# Designing an antibody Fv against a cluster of arginine-rich loops

This site poses a problem of mixed chemistry. Its loops are crowded with arginines, whose charged tips favor polar partners while their flat faces and aliphatic stems can pack against nonpolar groups. Acidic residues lie among them, so a side chain that suits one neighbor may repel the next.

The target is a dinitrogenase iron-molybdenum cofactor biosynthesis domain-containing protein from Pseudomonadota. However plausible, all structures and binding effects here are computed, not measured.

Target sequence: MKIAIAVTSSEEDAHVDRRGARAPYYLILTTDSGLSKILSNPVSQDERRVGPQAAAFLVSEGVDEVVAGDFGPKFRAELENNKITCTEMTGTASQVIDKLMS

Starting Fv: VH: DVQLKQSGSSLVQPSQSLSVTCTVSGFSLTDYSVHWVRQSPGKGLEWLGVINDDGIATYNAAFISRLSITKDNSKSQVFFKMNSLQARDTAIYYCARDLKDDDIPSGMDYWGQGTSVTVSS VL: DIQVTQTPSSLSASLGGKVTITCKTSQDIHFSLAWYQHKPGKGPRLLIHYASTLQPGIPSRFSGSGSGRDYSFSISNLEPEDIATYYCLQVYGKLTFGGGTKLEIK

Backbone model:
Amino acid sequence: MKIAIAVTSSEEDAHVDRRGARAPYYLILTTDSGLSKILSNPVSQDERRVGPQAAAFLVSEGVDEVVAGDFGPKFRAELENNKITCTEMTGTASQVIDKLMS
Amino acid sequence: DVQLKQSGSSLVQPSQSLSVTCTVSGFSLTDYSVHWVRQSPGKGLEWLGVINDDGIATYNAAFISRLSITKDNSKSQVFFKMNSLQARDTAIYYCARDLKDDDIPSGMDYWGQGTSVTVSS
Amino acid sequence: DIQVTQTPSSLSASLGGKVTITCKTSQDIHFSLAWYQHKPGKGPRLLIHYASTLQPGIPSRFSGSGSGRDYSFSISNLEPEDIATYYCLQVYGKLTFGGGTKLEIK
Repeated sequence: MKIAIAVTSSEEDAHVDRRGARAPYYLILTTDSGLSKILSNPVSQDERRVGPQAAAFLVSEGVDEVVAGDFGPKFRAELENNKITCTEMTGTASQVIDKLMS
Repeated sequence: DVQLKQSGSSLVQPSQSLSVTCTVSGFSLTDYSVHWVRQSPGKGLEWLGVINDDGIATYNAAFISRLSITKDNSKSQVFFKMNSLQARDTAIYYCARDLKDDDIPSGMDYWGQGTSVTVSS
Repeated sequence: DIQVTQTPSSLSASLGGKVTITCKTSQDIHFSLAWYQHKPGKGPRLLIHYASTLQPGIPSRFSGSGSGRDYSFSISNLEPEDIATYYCLQVYGKLTFGGGTKLEIK
């Protein structure tokens, strides 16, 4: 299972970003292996249609779930149309990973 | 070319209503939320409410009993109505676009020119 | 509702200097803070959103930082055009402006 966690920076224990579609990075957690990697969000700086574009990027990465503080309505709709779970959480990446893996 | 144009200034007697129309161009009301803010003499800025891209309005609790925000997407117009005005409601009233389309609220980047409202005492 | 306490209410500083304005909120707002410049006779101008992101066209001598309940805004290399009132705005819940900070340059 692949989980994308929206994070505010590429630092080791970054905060979960409130902005699901505009976070500068996603921390990709593969739950079967427990491995994680940081991806840059290619659309975080785009002026328009960031929600649908971020969803398309995450679909292309094969994620099953997205964790962020909040989800814009078009971002949420596009993720749900692609059977990707939207989960609202706050805190640091390590706190969120602990909750997701328990 | 983003613009928000407001209806003109008003002199209002106590207990009467204020209506302001904000006509937008360069963006769609189905993509962006529009906020209302006032600036009172000596008090600074105060948020009044917002109408979201889906047409749902949210209000500052202090104003909810006398404030209505509606819109017509096809006319690119947002309508602000406030009832029961008193002298303390004398202010410049602004409409403003939320910064981001199809995202969570982030602030207001483009502002109308303001509508000066004076409530006689 | 989220309370916002902005300090100081006024500042006086020299050209070329640096000033810092703070906003504290009654709860964690997760970087959901904007900073505005407001000059007499003009509408408010957005300088910074999401705590630290500069708007296009805003000089880099303006900066924002902070997290949780505590946020700061700084202007370095002060110029005469920086004379204004500055406001923070929390956008996590129903929007709330800070009380404002009048900046004067002596």

Numbering runs sequentially along each chain, not by an antibody scheme. Each step modifies the baseline, the best design so far, and is compared with it.

## The heavy-chain loops and the light-chain contacts with target Arg18

Step 1 is heavy-chain p.Asp101Glu + p.Ile104Asn. In CDR-H3, the aspartate forms a salt bridge with target Arg48 and rests against it, while the isoleucine lies against target Arg18 and Asp70. The pair is predicted to hurt binding badly. No reliable pose emerges. A longer acid may misplace the bridge, or nonpolar contact may be lost, but the effects cannot be separated.

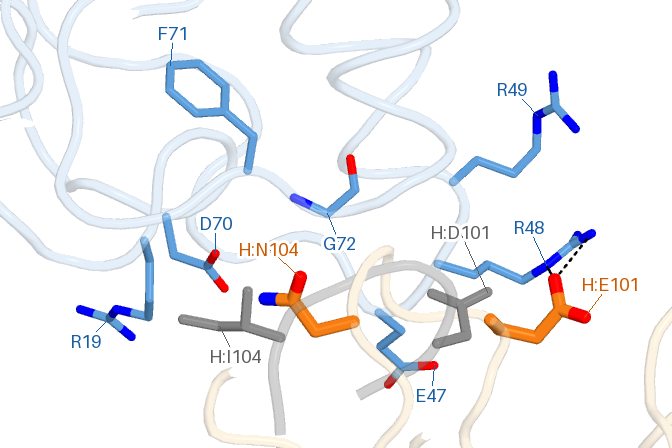
Heavy-chain p.Asp101Glu + p.Ile104Asn near target Arg48 and Asp70, with old side chains gray, new ones orange and target residues blue. Each close-up shows one of several predicted models, with close polar atoms joined by dashes; the text follows the consensus of the predictions, so the two can differ.

Step 2 is heavy-chain p.Asp101Ala + light-chain p.Ser32Arg. The aspartate pairs with target Arg48, and the CDR-L1 serine hydrogen-bonds to target Arg18. With these substitutions, the binder likely ranks far below the baseline. It cannot be placed with confidence. Deleting a salt bridge and setting one arginine against another could each contribute.

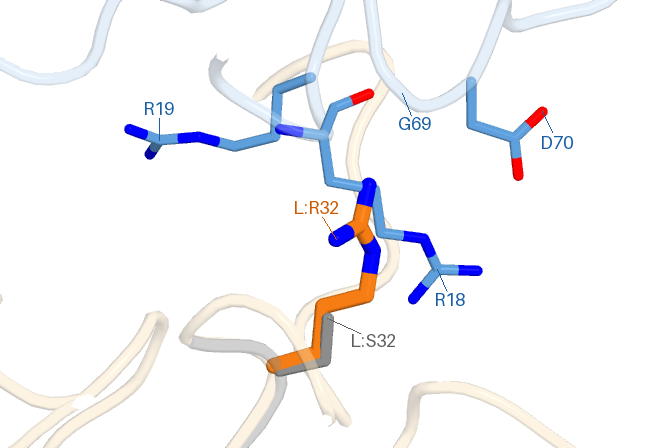
Light-chain p.Ser32Arg, laid onto the earlier pose, near target Arg18 and Asp70.

Step 3 is heavy-chain p.Asp53Val + light-chain p.Tyr50Ile. The CDR-H2 aspartate has no stable contact. The CDR-L2 tyrosine lies across target Asp17, Arg18 and Arg19, hydrogen-bonding to Asp17 and the Arg18 backbone. The prediction: a far worse binder. The pose is uncertain. Losing the ring and hydroxyl is a plausible cause, though the valine may also matter.

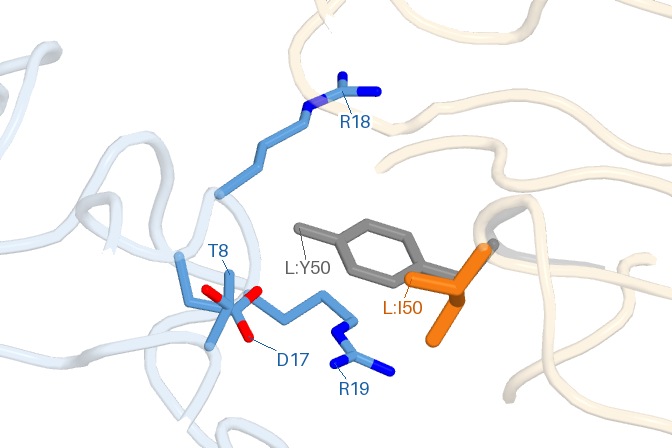
Light-chain p.Tyr50Ile, laid onto the earlier pose, near target Asp17, Arg18 and Arg19.

Step 4, light-chain p.Tyr50Glu, changes only that tyrosine spanning target Asp17 to Arg19. Against the target, this form is predicted to perform far worse than the baseline. No dependable complex results. A carboxylate probably cannot replace the ring's broad contact and may repel target Asp17.

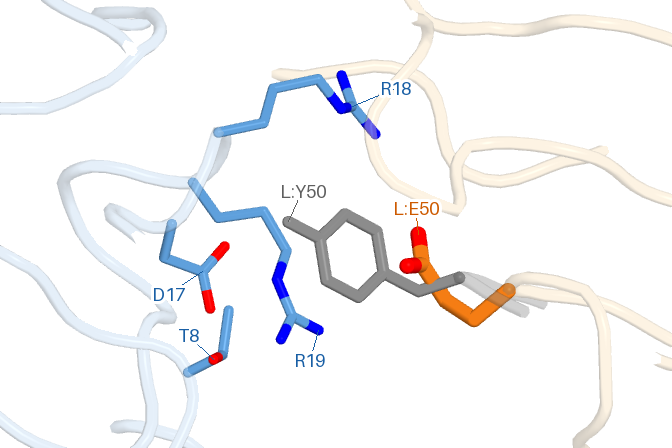
Light-chain p.Tyr50Glu beside target Asp17, Arg18 and Arg19.

Step 5, heavy-chain p.Asp53Lys, reverses the charge of a residue with no steady partner. With it in place, predicted binding falls sharply. There is no trustworthy pose to explain this, but repulsion from nearby target Lys74 is a reasonable guess.

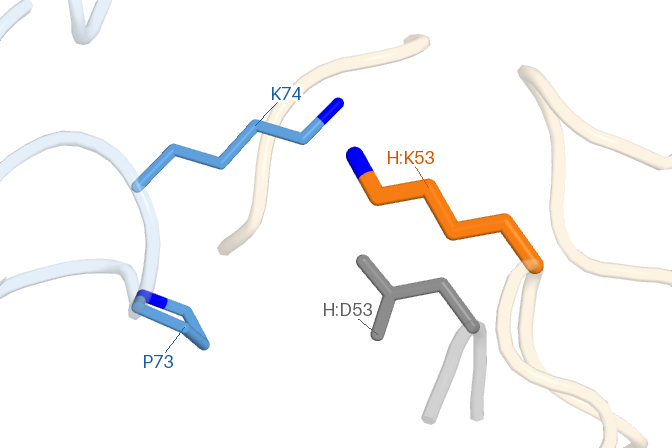
Heavy-chain p.Asp53Lys near target Pro73 and Lys74.

## CDR-L3, CDR-L1 and the tip of CDR-H3

Step 6, light-chain p.Lys94Asp, reverses a CDR-L3 charge that also lacks a steady partner. Its computed annotation is affinity-enhancing, and it joins the baseline. The aspartate finds no partner either, so contacts do not explain the gain. Longer-range attraction to the arginine-rich site may be responsible.

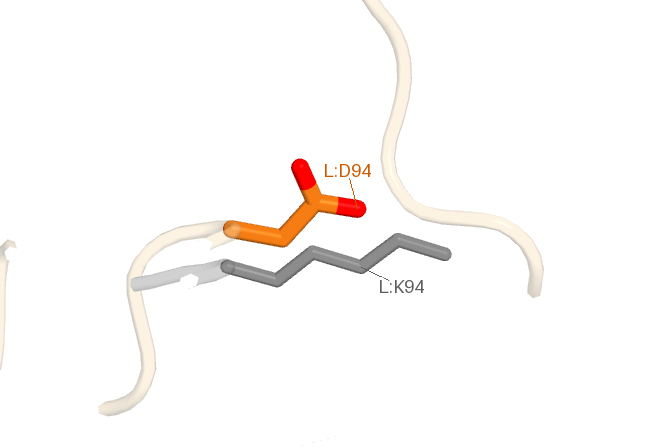
Light-chain p.Lys94Asp, with no target residue close enough to draw.

Step 7 turns to heavy-chain p.Ile104Glu, where the isoleucine touches target Arg18 and Asp70. It is predicted to hurt binding severely. No convincing pose is found. The acid may sit too near target Asp70 while giving up nonpolar contact.

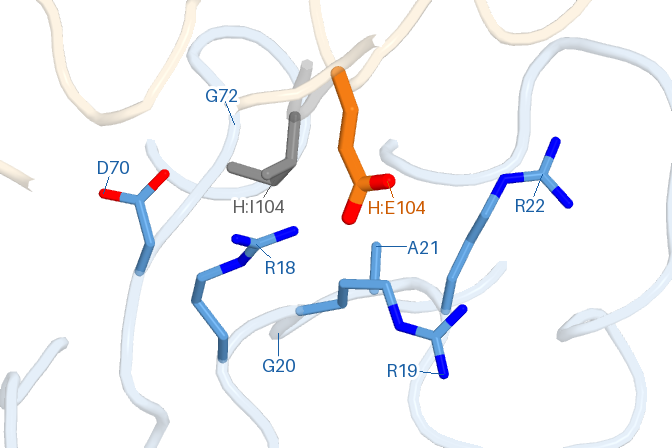
Heavy-chain p.Ile104Glu among target Arg18, Arg19, Arg22 and Asp70.

Step 8 is light-chain p.Phe31Trp + p.Ser32Ala. The phenylalanine rests on target Thr8 and His15, and the serine hydrogen-bonds to target Arg18. With both substitutions, the binder is expected to rank far below the baseline. The pose shifts, with tryptophan against target Arg18 and Asp70 and alanine holding no contact. Light-chain Tyr50 and Ser52 gain hydrogen bonds to target Asp70 and Arg18, respectively. However, heavy-chain Asp53 loses the salt bridge to target Lys74 present in this baseline, heavy-chain Ile104 leaves target Asp70, and light-chain His30 leaves target Thr90. The rearrangement apparently costs more than it returns.

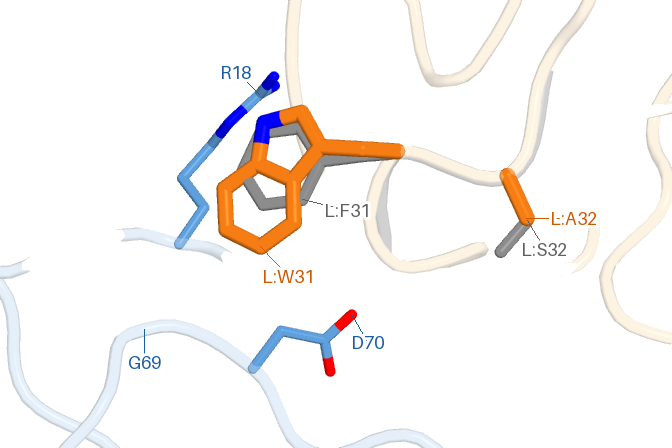
Light-chain p.Phe31Trp + p.Ser32Ala near target Arg18 and Asp70, with the old binder laid onto the new pose.

Step 9 is heavy-chain p.Ile104Tyr + light-chain p.Ser32Trp. Both original residues touch target Arg18, and the isoleucine also meets target Asp70. The modelled result: a much worse binder. Its placement is unresolved, perhaps because two large rings overcrowd this region.

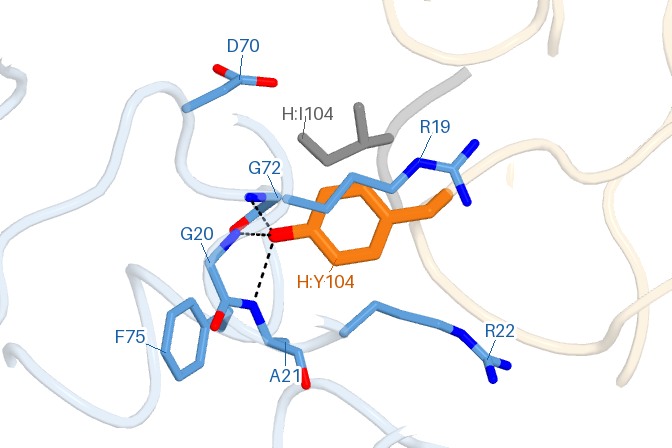
Heavy-chain p.Ile104Tyr near target Arg19, Arg22, Asp70 and Phe75.

Step 10, light-chain p.His30Gln, replaces a histidine lying against target Thr90. This form is predicted to perform better than the baseline and is carried forward. The glutamine settles against target Arg18 instead, suggesting that a flexible, neutral side chain helps enclose that arginine.

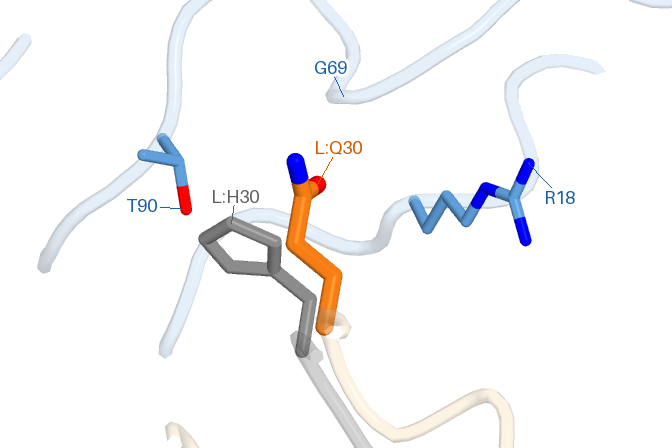
Light-chain p.His30Gln with target Arg18, Gly69 and Thr90.

## Along the target loop from His15 to Arg22

Step 11 is heavy-chain p.Asp103Asn + light-chain p.Tyr50Trp. The aspartate only grazes target Ala21, Arg22 and Gly72, while the tyrosine covers target Asp17 to Arg19 and hydrogen-bonds there. With the pair in place, computed binding falls steeply. Asparagine meets target Pro73, and heavy-chain Ile104 gains contact with target Phe71 and Gly72. Tryptophan still covers target Arg18 and Arg19 but lacks the tyrosine's hydrogen bonds. That loss may be the cause, as may the removed negative charge.

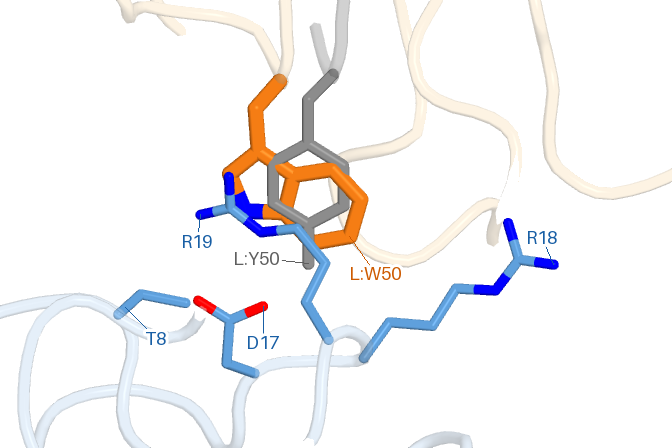
Light-chain p.Tyr50Trp beside target Asp17, Arg18 and Arg19.

Step 12 is heavy-chain p.Ile104Trp + light-chain p.Phe31Gln. The isoleucine contacts target Arg18 and Asp70, and the phenylalanine target His15. The predicted annotation is strongly affinity-reducing. Tryptophan lies against target Arg19 and Gly72 instead, and glutamine merely brushes target Thr8. A new hydrogen bond from the heavy-chain Asp101 backbone to target Arg22 seems insufficient to offset the lost packing.

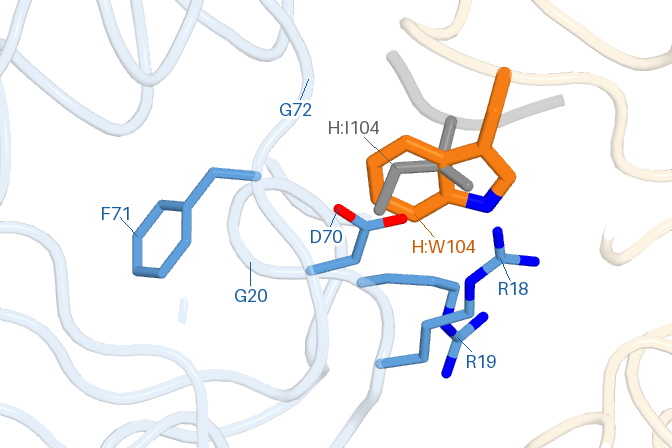
Heavy-chain p.Ile104Trp among target Arg18, Arg19, Asp70 and Gly72.

Step 13 brings us to heavy-chain p.Lys100Tyr + light-chain p.Thr53Glu. Neither original residue holds a steady contact in this baseline. The pair is predicted to help binding, and both substitutions are kept. Tyrosine rests against target Arg22, and glutamate forms a salt bridge with target Arg19. Meanwhile, heavy-chain Asp31 loses its packing against target Arg48, and heavy-chain Asp101 its bridge to target Arg22. The new contacts and reduced positive charge probably outweigh these losses, though neither substitution can be credited alone.

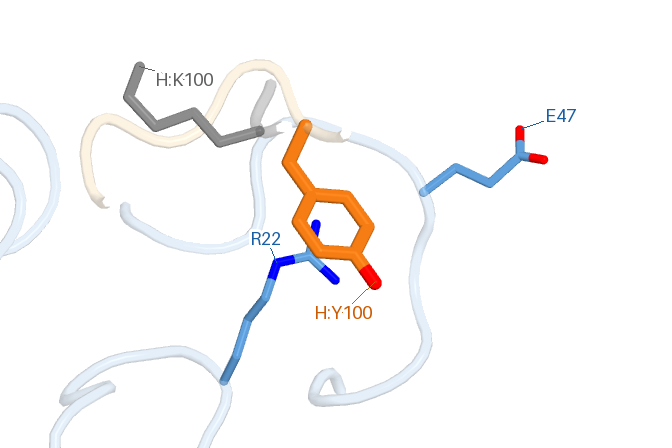
Heavy-chain p.Lys100Tyr near target Arg22 and Glu47.

## Around target Arg18 and Asp70

Step 14 is heavy-chain p.Ile104Asn alone, where the isoleucine now touches target Arg18, Arg19 and Asp70. With it, the binder likely ranks below the baseline. Asparagine hydrogen-bonds to target Asp70, apparently a poor exchange for packing against both arginines.

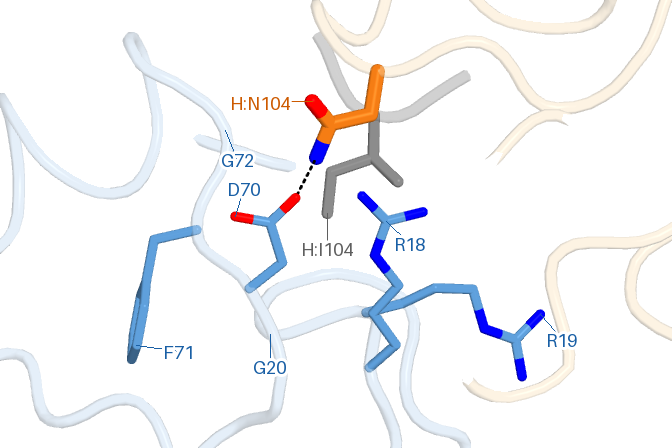
Heavy-chain p.Ile104Asn among target Arg18, Arg19 and Asp70.

Step 15, light-chain p.Ser32Gln, lengthens a side chain that hydrogen-bonds to target Arg18. The prediction: a far worse binder. Glutamine also makes that bond, so the contacts offer no explanation. Its extra bulk or flexibility may be costly.

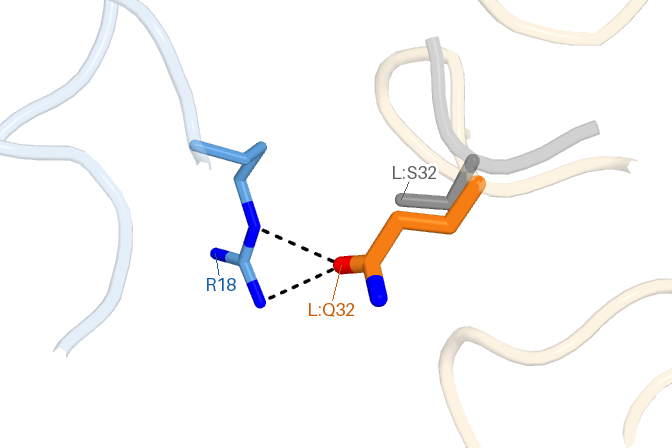
Light-chain p.Ser32Gln beside target Arg18.

Step 16 is heavy-chain p.Ile104Lys + light-chain p.Tyr92Leu. Both original residues rest against target Arg18, and the isoleucine also against target Arg19 and Asp70. This form is expected to perform far worse than the baseline. Lysine makes a salt bridge with target Asp70 and touches target Gly72, while leucine stays against target Arg18. Positive charge near the arginines, the missing ring, or both may outweigh the bridge.

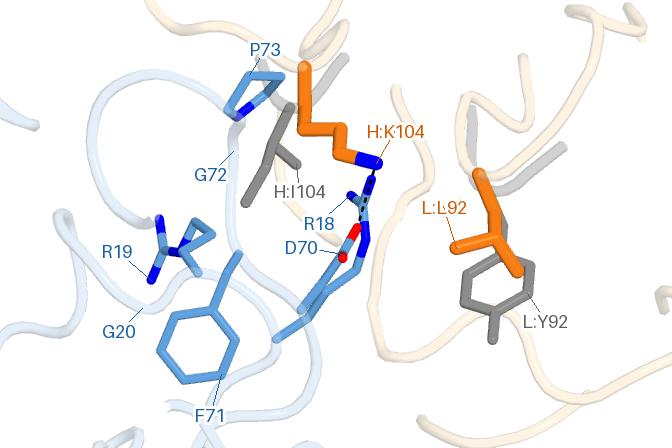
Heavy-chain p.Ile104Lys + light-chain p.Tyr92Leu near target Arg18, Asp70 and Gly72.

## The whole interface

The best design is the one from step 13, carrying heavy-chain p.Lys100Tyr and light-chain p.His30Gln + p.Thr53Glu + p.Lys94Asp. It is predicted to bind far better than the starting Fv, and its interface is modelled with confidence.

Final Fv: VH: DVQLKQSGSSLVQPSQSLSVTCTVSGFSLTDYSVHWVRQSPGKGLEWLGVINDDGIATYNAAFISRLSITKDNSKSQVFFKMNSLQARDTAIYYCARDLYDDDIPSGMDYWGQGTSVTVSS VL: DIQVTQTPSSLSASLGGKVTITCKTSQDIQFSLAWYQHKPGKGPRLLIHYASELQPGIPSRFSGSGSGRDYSFSISNLEPEDIATYYCLQVYGDLTFGGGTKLEIK

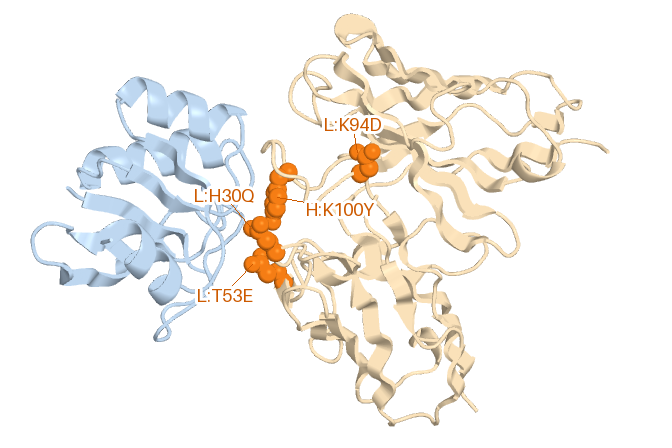
The final complex, with the target pale blue, the binder pale orange and side chains that differ from the start as orange spheres.

The predictions favor surrounding target Arg18 with neutral side chains that fit closely. These are a hydrogen-bonding aromatic at light-chain Tyr50, a small polar residue at light-chain Ser32, an aliphatic one at heavy-chain Ile104 and a flexible amide at light-chain Gln30. Light-chain Phe31 and Tyr92 add aromatic packing, although neither is tested alone.

Around this core, the predictions favor acids facing basic residues: heavy-chain Asp31 and Asp101 at target Arg48, heavy-chain Asp53 at target Lys74, and light-chain Glu53 at target Arg19. The last is supported only jointly with heavy-chain Tyr100 against target Arg22. Light-chain Asp94 suggests that charge can help without direct contact.

They disfavor acids at light-chain 50 or heavy-chain 104, lysine at heavy-chain 53 and larger residues at light-chain 32. Variants that trade core packing for a new hydrogen bond or salt bridge are consistently predicted to bind less well.